Biochemist: What are we starting from?

Structural biologist: A 65-residue minibinder against uracil phosphoribosyltransferase from Perkinsus. All structures and binding effects here are model predictions, so experiments might show otherwise.

Biochemist: The target sequence is: MTSLIIDASDDAERARISEVICKHPKNVHILSPTLFLKSQMTILRDADTVKSAEFRRAADRITRLLVEEVINLGWIKCAEDVKVTTPTEETVKGVRLPEDHLMAVSIVRAGESMEAPVQEVFPEARIGKVLIQRDEETAMPKLFYIKLPEFKSSPHVLLLDPMLATGGSCIMAIKSLLEDPNCHIVESDIIFLNLISCPEGIENLTAAYPRVRIVSGCLDRGLNEKAYIVPGLGDFGDRYFGTQ

The starting binder is: MKFKSLSELADYVDEKYDFDDELEAYKAVIDAYFDEFGGKFVIPGDYEVSMEIENGKKKIKIKKL

This is the structural model for those sequences.
Amino acid sequence: MTSLIIDASDDAERARISEVICKHPKNVHILSPTLFLKSQMTILRDADTVKSAEFRRAADRITRLLVEEVINLGWIKCAEDVKVTTPTEETVKGVRLPEDHLMAVSIVRAGESMEAPVQEVFPEARIGKVLIQRDEETAMPKLFYIKLPEFKSSPHVLLLDPMLATGGSCIMAIKSLLEDPNCHIVESDIIFLNLISCPEGIENLTAAYPRVRIVSGCLDRGLNEKAYIVPGLGDFGDRYFGTQ
Amino acid sequence: MKFKSLSELADYVDEKYDFDDELEAYKAVIDAYFDEFGGKFVIPGDYEVSMEIENGKKKIKIKKL
Repeated sequence: MTSLIIDASDDAERARISEVICKHPKNVHILSPTLFLKSQMTILRDADTVKSAEFRRAADRITRLLVEEVINLGWIKCAEDVKVTTPTEETVKGVRLPEDHLMAVSIVRAGESMEAPVQEVFPEARIGKVLIQRDEETAMPKLFYIKLPEFKSSPHVLLLDPMLATGGSCIMAIKSLLEDPNCHIVESDIIFLNLISCPEGIENLTAAYPRVRIVSGCLDRGLNEKAYIVPGLGDFGDRYFGTQ
Repeated sequence: MKFKSLSELADYVDEKYDFDDELEAYKAVIDAYFDEFGGKFVIPGDYEVSMEIENGKKKIKIKKL
């Protein structure tokens, strides 16, 4: 009676998701691999998807699914039992999304790709930017710059980066958000959205920030020797923006 | 000029105004965006871009067309 039904693309993915869910049942969610999601992921993974416009279209669709799922999980508070009157003068119960007190924070560069789908759902959300450099000597992430709007109390924060590899950049971004004196951000109000994650990245992130919530499009096998997610899709930023 | 992200705009600015450090170009564009739009969503868009020297540093100004 305690088994979770894990909807996954194959048995190996199901086993990986089951292990992660058992450790982090409240704060980590992997999207169900619907036919639509699988079709869009296939476009991202296919090395023959060489046109950035095709890659972007599929990526944007997946990001939209992530935003919808954050709402469906109840991780952003909505106004429920709202009554509205139709033009035929009939009363219907519904739900309203919050109009404000929301911030989308992108980890530059690749995280900027995820802003437009967020804007479509939350047009009044404010944006923040985290610019992280690699230390040339250590190859470790180092904060270069952070720019956030001001809030009187903690907003819901949608932290955006399409790939959760080692988690180093994301962990640095979260640290910077929590230390920012002008936003009053609370760890449990941070929701990290990513298209593809792996077990190492999720484990590192949840160990560092156990109250942060995570939604991923899928959970891949792991990292290669260059810290790329495998099977993955290569370099998300280059493929999305058309850079080399 | 149309851009899909601030990073793309930063690359344009870095090249056009010959920043020594691409991250400084990114920072300058981020600051210009916040000065003009206050952290509201206006990307992607078509932008007018200029550069001024302020206190010995390149300062970027942008306006969405």

How does it sit?

Structural biologist: The binder's second helix lies across the target's strands, with Leu23, Tyr26, Lys27, Ile30 and Phe34 against a surface that includes Lys129, Leu131, Phe144, Tyr145 and Lys147. On the first helix, Ser7 hydrogen-bonds to target Glu112 and Asp11 pairs with target Arg109. In a binder loop, Gly39 bonds backbone to backbone with target Ile127, and Phe41 nestles nearby. Residues numbered above 100 always belong to the target.

Biochemist: Quick sanity check on Leu6 to Lys, Asp31 to Val and Phe41 to His: predicted gain, loss, or wash?

Structural biologist: A large loss, with no reliable placement for the binder. Lys6 would put a positive charge near Lys129, Val31 cannot keep the hydrogen bond to Tyr145, and His41 is more polar than the ring it replaces. Any could contribute.

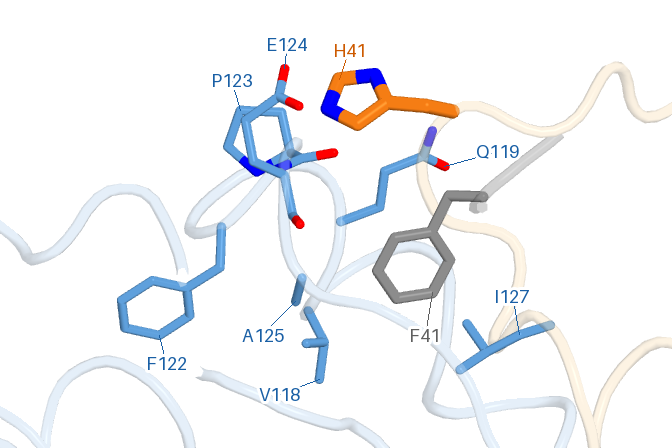
Phe41 to His, overlaid on the earlier pose near Gln119, Ala125 and Ile127, with the old side chain gray, the new one orange and target residues blue. Each close-up shows one of several predicted models, with close polar atoms joined by dashes; some don't hold up in repeat predictions, and the text doesn't count them.

Biochemist: Do Gly38 to Leu, Gly39 to Asp and Phe41 to Gln improve predicted affinity?

Structural biologist: No, it drops. Asp39 keeps the backbone bond and adds a salt bridge to Arg126, but Leu38 loses its backbone bond to that arginine. Gln41 gives up the phenyl ring's contacts with Glu115, Gln119, Ala125 and Ile127, and the Asp11 salt bridge goes too. The losses apparently outweigh the new pairing.

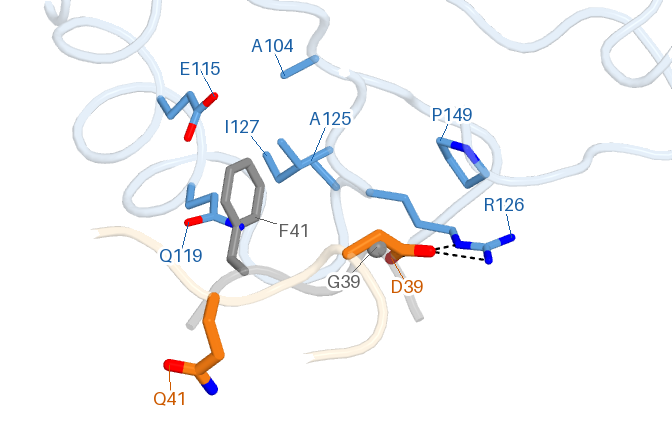
Phe41 to Gln and Gly39 to Asp, with target Glu115, Gln119, Arg126 and Ile127.

Biochemist: Classify Glu24 to Trp, Phe34 to Tyr and Ile43 to Arg: enhancing, neutral, or detrimental in the model?

Structural biologist: Neutral. Trp24 rests on Phe144 as the glutamate did, and Arg43 finds no lasting partner where isoleucine only grazed Gln119. Tyr34 adds hydrogen bonds to the backbone of Ile127 and Lys147, yet the set brings no net benefit.

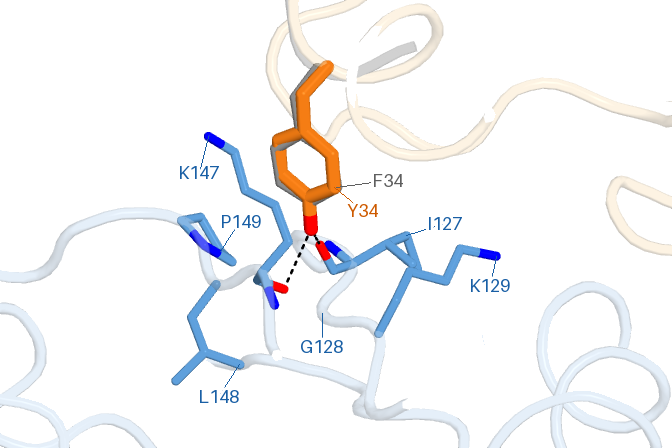
Phe34 to Tyr, with target Ile127, Lys147 and Pro149.

Biochemist: Asp31 to Ser alone: gain, loss, or wash?

Structural biologist: A predicted loss. Aspartate lies against Tyr145 and hydrogen-bonds to it, while serine hardly reaches it. Being polar seems insufficient without the carboxylate's reach. The starting design remains the incumbent.

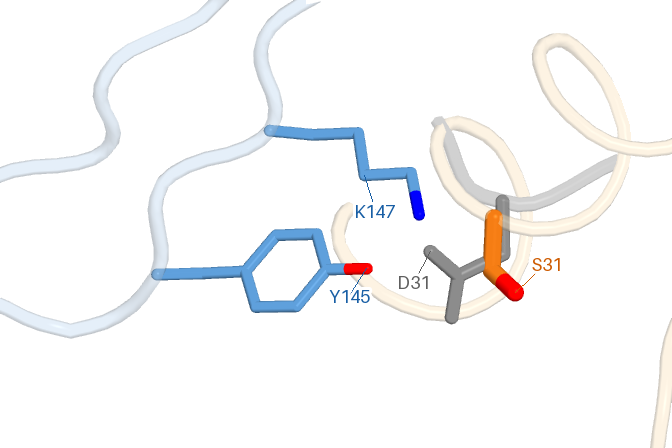
Asp31 to Ser, with target Tyr145 and Lys147.

Biochemist: Does Tyr26 to Asp improve affinity?

Structural biologist: Yes, predicted affinity improves, and this becomes the incumbent. Tyrosine touched Val108, Arg109 and Leu131 and hydrogen-bonded to the arginine. Aspartate gives up Val108 but keeps Leu131 and forms a salt bridge with Arg109. Matching that positive charge seems worth more than aromatic bulk.

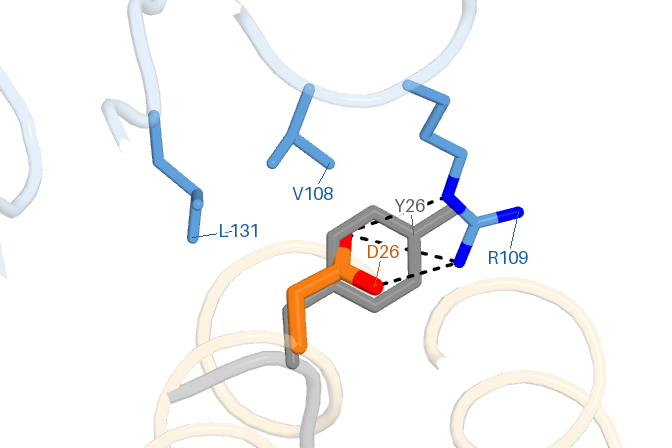
Tyr26 to Asp, with target Val108, Arg109 and Leu131.

Biochemist: How would you classify Lys4 to Ala, Leu6 to Trp and Leu23 to Met?

Structural biologist: Enhancing in the model, so all three join Asp26 in the incumbent. Ala4 removes a positive charge near target Arg56, plausibly easing repulsion. Trp6 lies against Glu112, whereas leucine originally touched Lys129. Flexible Met23 keeps leucine's contacts with Leu131, Gln133 and Phe144. No single edit can be credited.

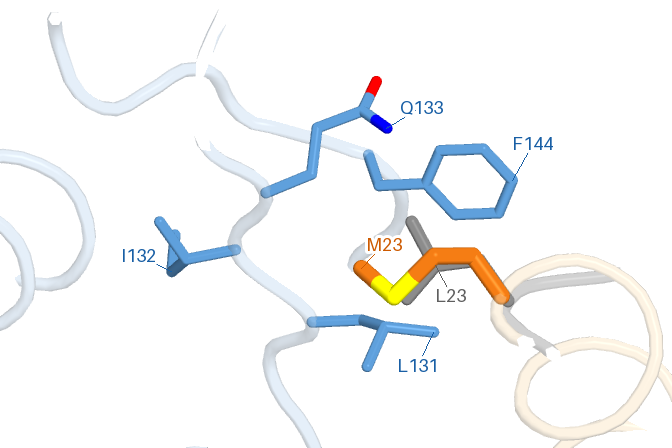
Leu23 to Met, with target Leu131, Gln133 and Phe144.

Biochemist: Quick check on Ser7 to Gln, Glu22 to Asp and Ile43 to Pro: gain, loss, or wash?

Structural biologist: A predicted wash, so the incumbent stays. Gln7 trades the hydrogen bond to Glu112 for contact with Phe241. The shorter Asp22 loses the salt bridge that Glu22 makes with Arg109 in the incumbent, and Pro43 leaves Ala116 and Gln119. Opposing effects could be cancelling.

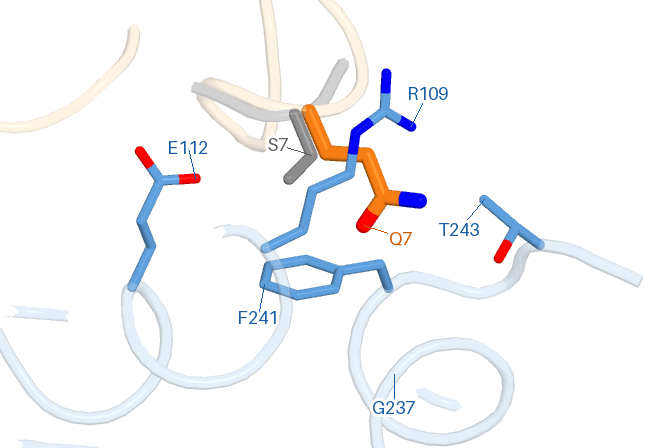
Ser7 to Gln, with target Arg109, Glu112 and Phe241.

Biochemist: Is affinity any better with Ser7 to Gly, Ala10 to Glu and Met23 to Phe?

Structural biologist: No, it is predicted to drop. Phe23 keeps the same partners. Glu10 gains a salt bridge to Arg109 but sits near the negative Glu112. Gly7 loses serine's hydrogen bond and may loosen the helix. Repulsion or flexibility might be responsible.

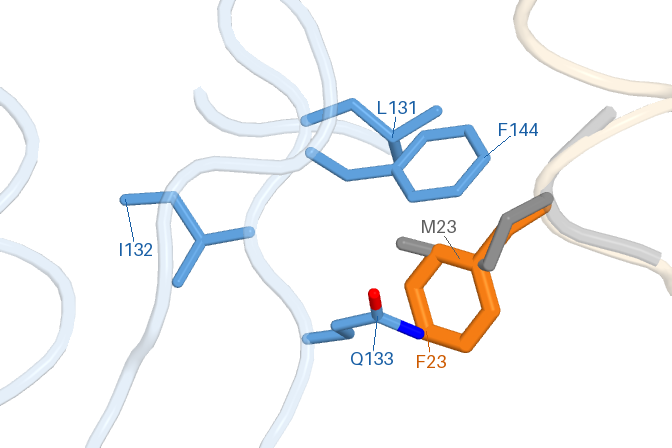
Met23 to Phe, with target Leu131, Gln133 and Phe144.

Biochemist: Classify Trp6 to Tyr, Lys27 to Trp and Lys40 to Gln.

Structural biologist: Strongly detrimental by prediction, with no trustworthy pose to inspect. In the incumbent, Trp6 meets Glu112, Lys27 lies along Phe144 and Tyr145, and Lys40 only brushes the target. A rigid indole may fit poorly where lysine's slender chain lay, but that is a guess.

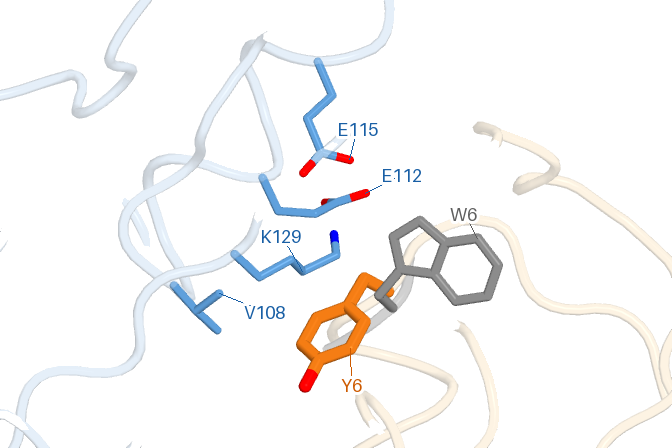
Trp6 to Tyr, with target Glu112, Glu115 and Lys129.

Biochemist: And Asp31 to Trp alone: gain, loss, or wash?

Structural biologist: A large predicted loss, again without a dependable pose. Tryptophan replaces the carboxylate that bonds to Tyr145 with a bulky ring system. Together with the serine result, this suggests a specific need for aspartate's size and hydrogen bonding.

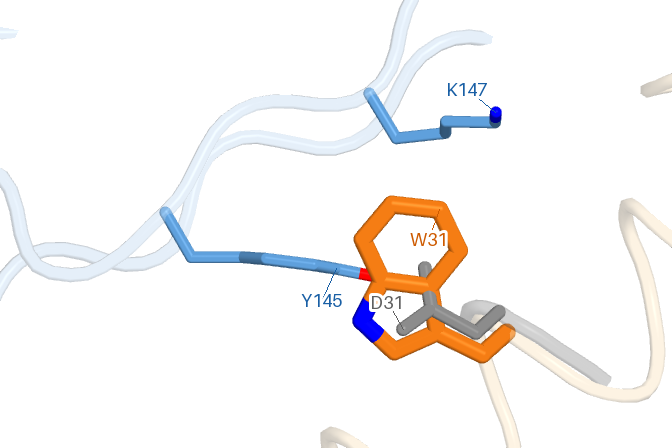
Asp31 to Trp, with target Tyr145 and Lys147.

Biochemist: Does Ile30 to Val raise affinity?

Structural biologist: No, predicted affinity is steady, and the incumbent keeps isoleucine. One carbon shorter, valine loses Leu131 but still meets Lys129, Tyr145 and Lys147. Lysines have long hydrocarbon stems, which probably suit either branched side chain.

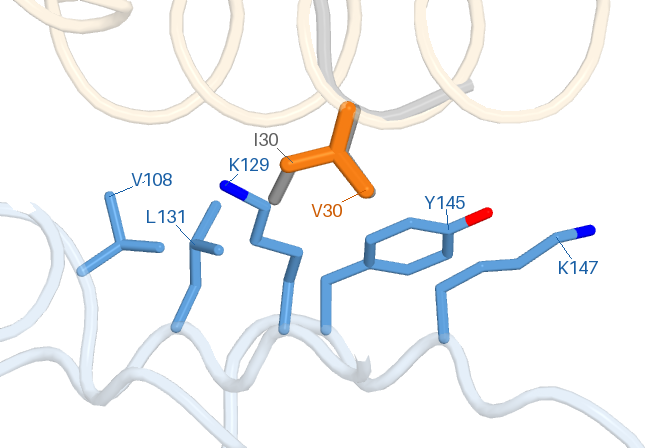
Ile30 to Val, with target Lys129, Leu131, Tyr145 and Lys147.

Biochemist: Glu22 to Tyr, Asp26 to Glu and Lys27 to Val: enhancing, neutral, or detrimental?

Structural biologist: Detrimental in the model. Tyr22 reduces a salt bridge with Arg109 to a hydrogen bond. Glu26 keeps its own bridge, but loses Leu131 and brings its charge near Glu112. Val27 retains lysine's aromatic neighbors, while Trp6 slips off Glu112. Poorer charge matching is plausible, though not isolated.

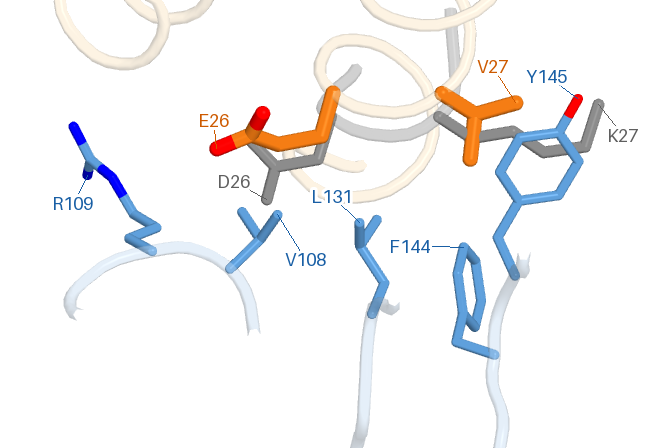
Lys27 to Val and Asp26 to Glu, with target Arg109, Leu131, Phe144 and Tyr145.

Biochemist: Quick check on Glu24 to Met: gain, loss, or wash?

Structural biologist: A predicted wash, and it is not kept. Methionine touches Phe144 just as glutamate does, so the charge seems dispensable. Ser7 loses its hydrogen bond to Glu112, as it does in the Val30 candidate, at no evident cost.

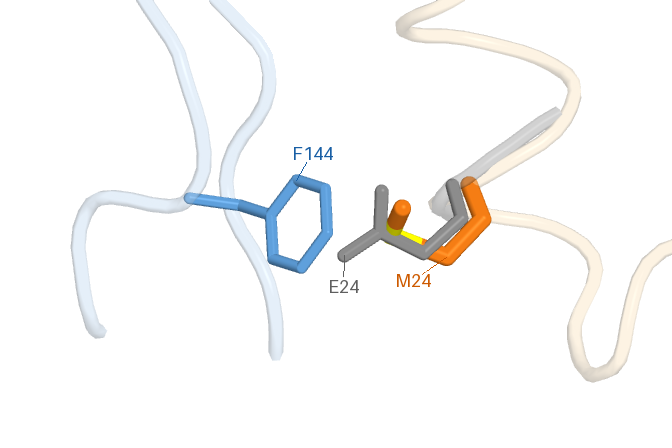
Glu24 to Met, with target Phe144.

Biochemist: Does affinity improve with Ala10 to His?

Structural biologist: No, the prediction is a drop. Alanine only skims Arg109, while histidine presses on it and hydrogen-bonds to Glu112. Ser7, however, loses its contacts with both. The larger side chain may crowd this spot, displacing its neighbor's interactions.

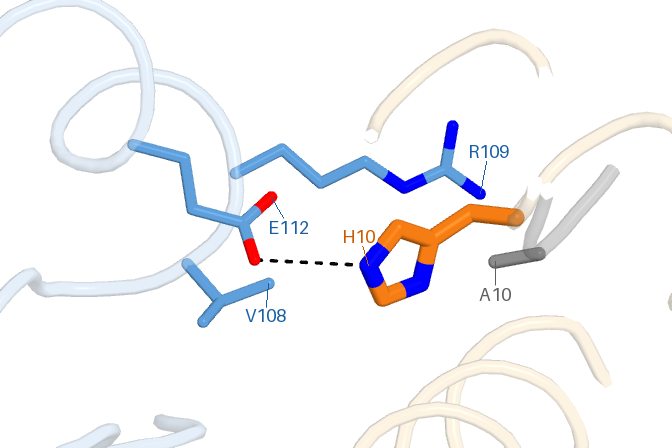
Ala10 to His, with target Val108, Arg109 and Glu112.

Biochemist: Classify Ile43 to Pro on its own.

Structural biologist: Enhancing in the model, making a new incumbent. The contacts don't readily explain it: proline leaves Ala116 and Gln119, Phe41 shifts from Ala104 to Ala116, and binder Tyr33 and Phe34 lose Ile127. Proline may stiffen the loop usefully. This also suggests that Gln7 and Asp22, taken together, offset its benefit earlier.

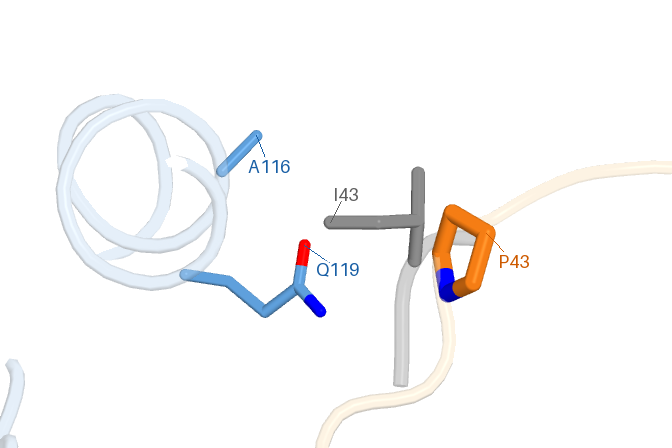
Ile43 to Pro, with target Ala116 and Gln119.

Biochemist: Ala10 to Arg, Lys27 to His and Phe34 to Tyr: gain, loss, or wash?

Structural biologist: A large predicted loss. Arg10 pairs with Glu112 but puts bulk against Arg109 and positive charge near Lys129. His27 keeps lysine's partners, and Tyr34 again bonds to the target's backbone, this time losing Pro149. Crowding at position 10 would fit the histidine result, though the blame may be shared.

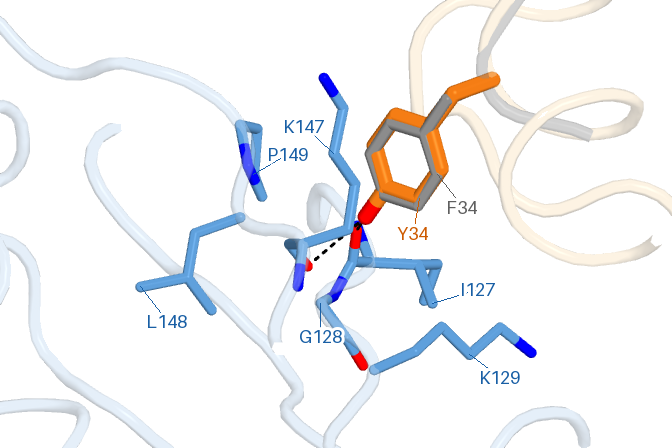
Phe34 to Tyr, with target Ile127, Lys147 and Pro149.

Biochemist: Does Phe34 to His improve affinity?

Structural biologist: No, predicted affinity drops. Phenylalanine spans Lys147 and Pro149, while the smaller, more polar histidine keeps only Lys147. Covering the proline with a nonpolar ring seems to matter.

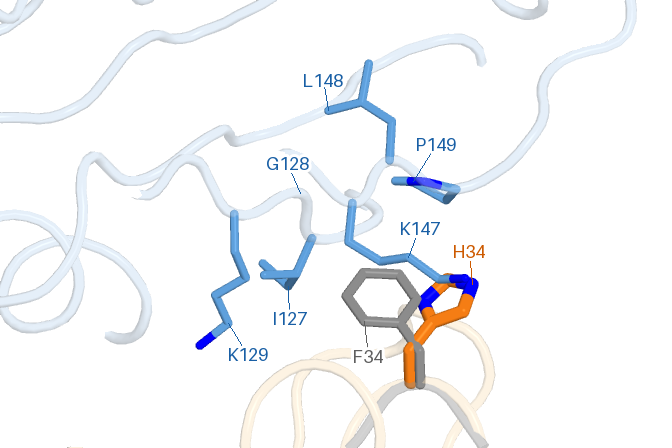
Phe34 to His, with target Lys147 and Pro149.

Biochemist: Which design comes out best overall?

Structural biologist: The incumbent carrying Lys4 to Ala, Leu6 to Trp, Leu23 to Met, Tyr26 to Asp and Ile43 to Pro. It is predicted to bind far better than the start, with a confidently modelled interface.

Its sequence is: MKFASWSELADYVDEKYDFDDEMEADKAVIDAYFDEFGGKFVPPGDYEVSMEIENGKKKIKIKKL

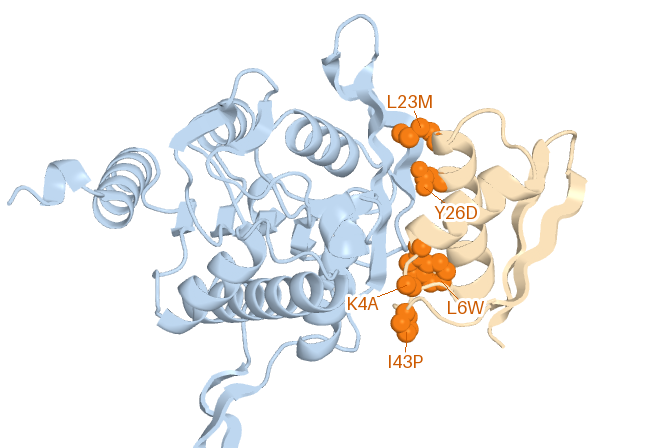
The final complex, with the target pale blue, the binder pale orange and side chains that differ from the start as orange spheres.

Biochemist: So what does this target want from a binder?

Structural biologist: The predictions favor acidic side chains around target Arg109, supplied by binder Asp11, Glu22 and especially Asp26, and Asp31 to hydrogen-bond with Tyr145. Along the strands they favor hydrocarbon contact from Met23, the stem of Lys27, isoleucine or valine at 30, and Phe34 over Pro149. Position 24 is permissive. The loop does best with proline at 43, keeping its glycines' backbone bonds and Phe41 against Ile127. Ala4 and Trp6, like Met23, are supported only as a set.

They disfavor enlarging Ala10, replacing Asp31, putting histidine at 34 and, less certainly, making position 41 polar. A new salt bridge or hydrogen bond is no guarantee of a predicted gain, particularly if it crowds a neighbor or brings like charges together.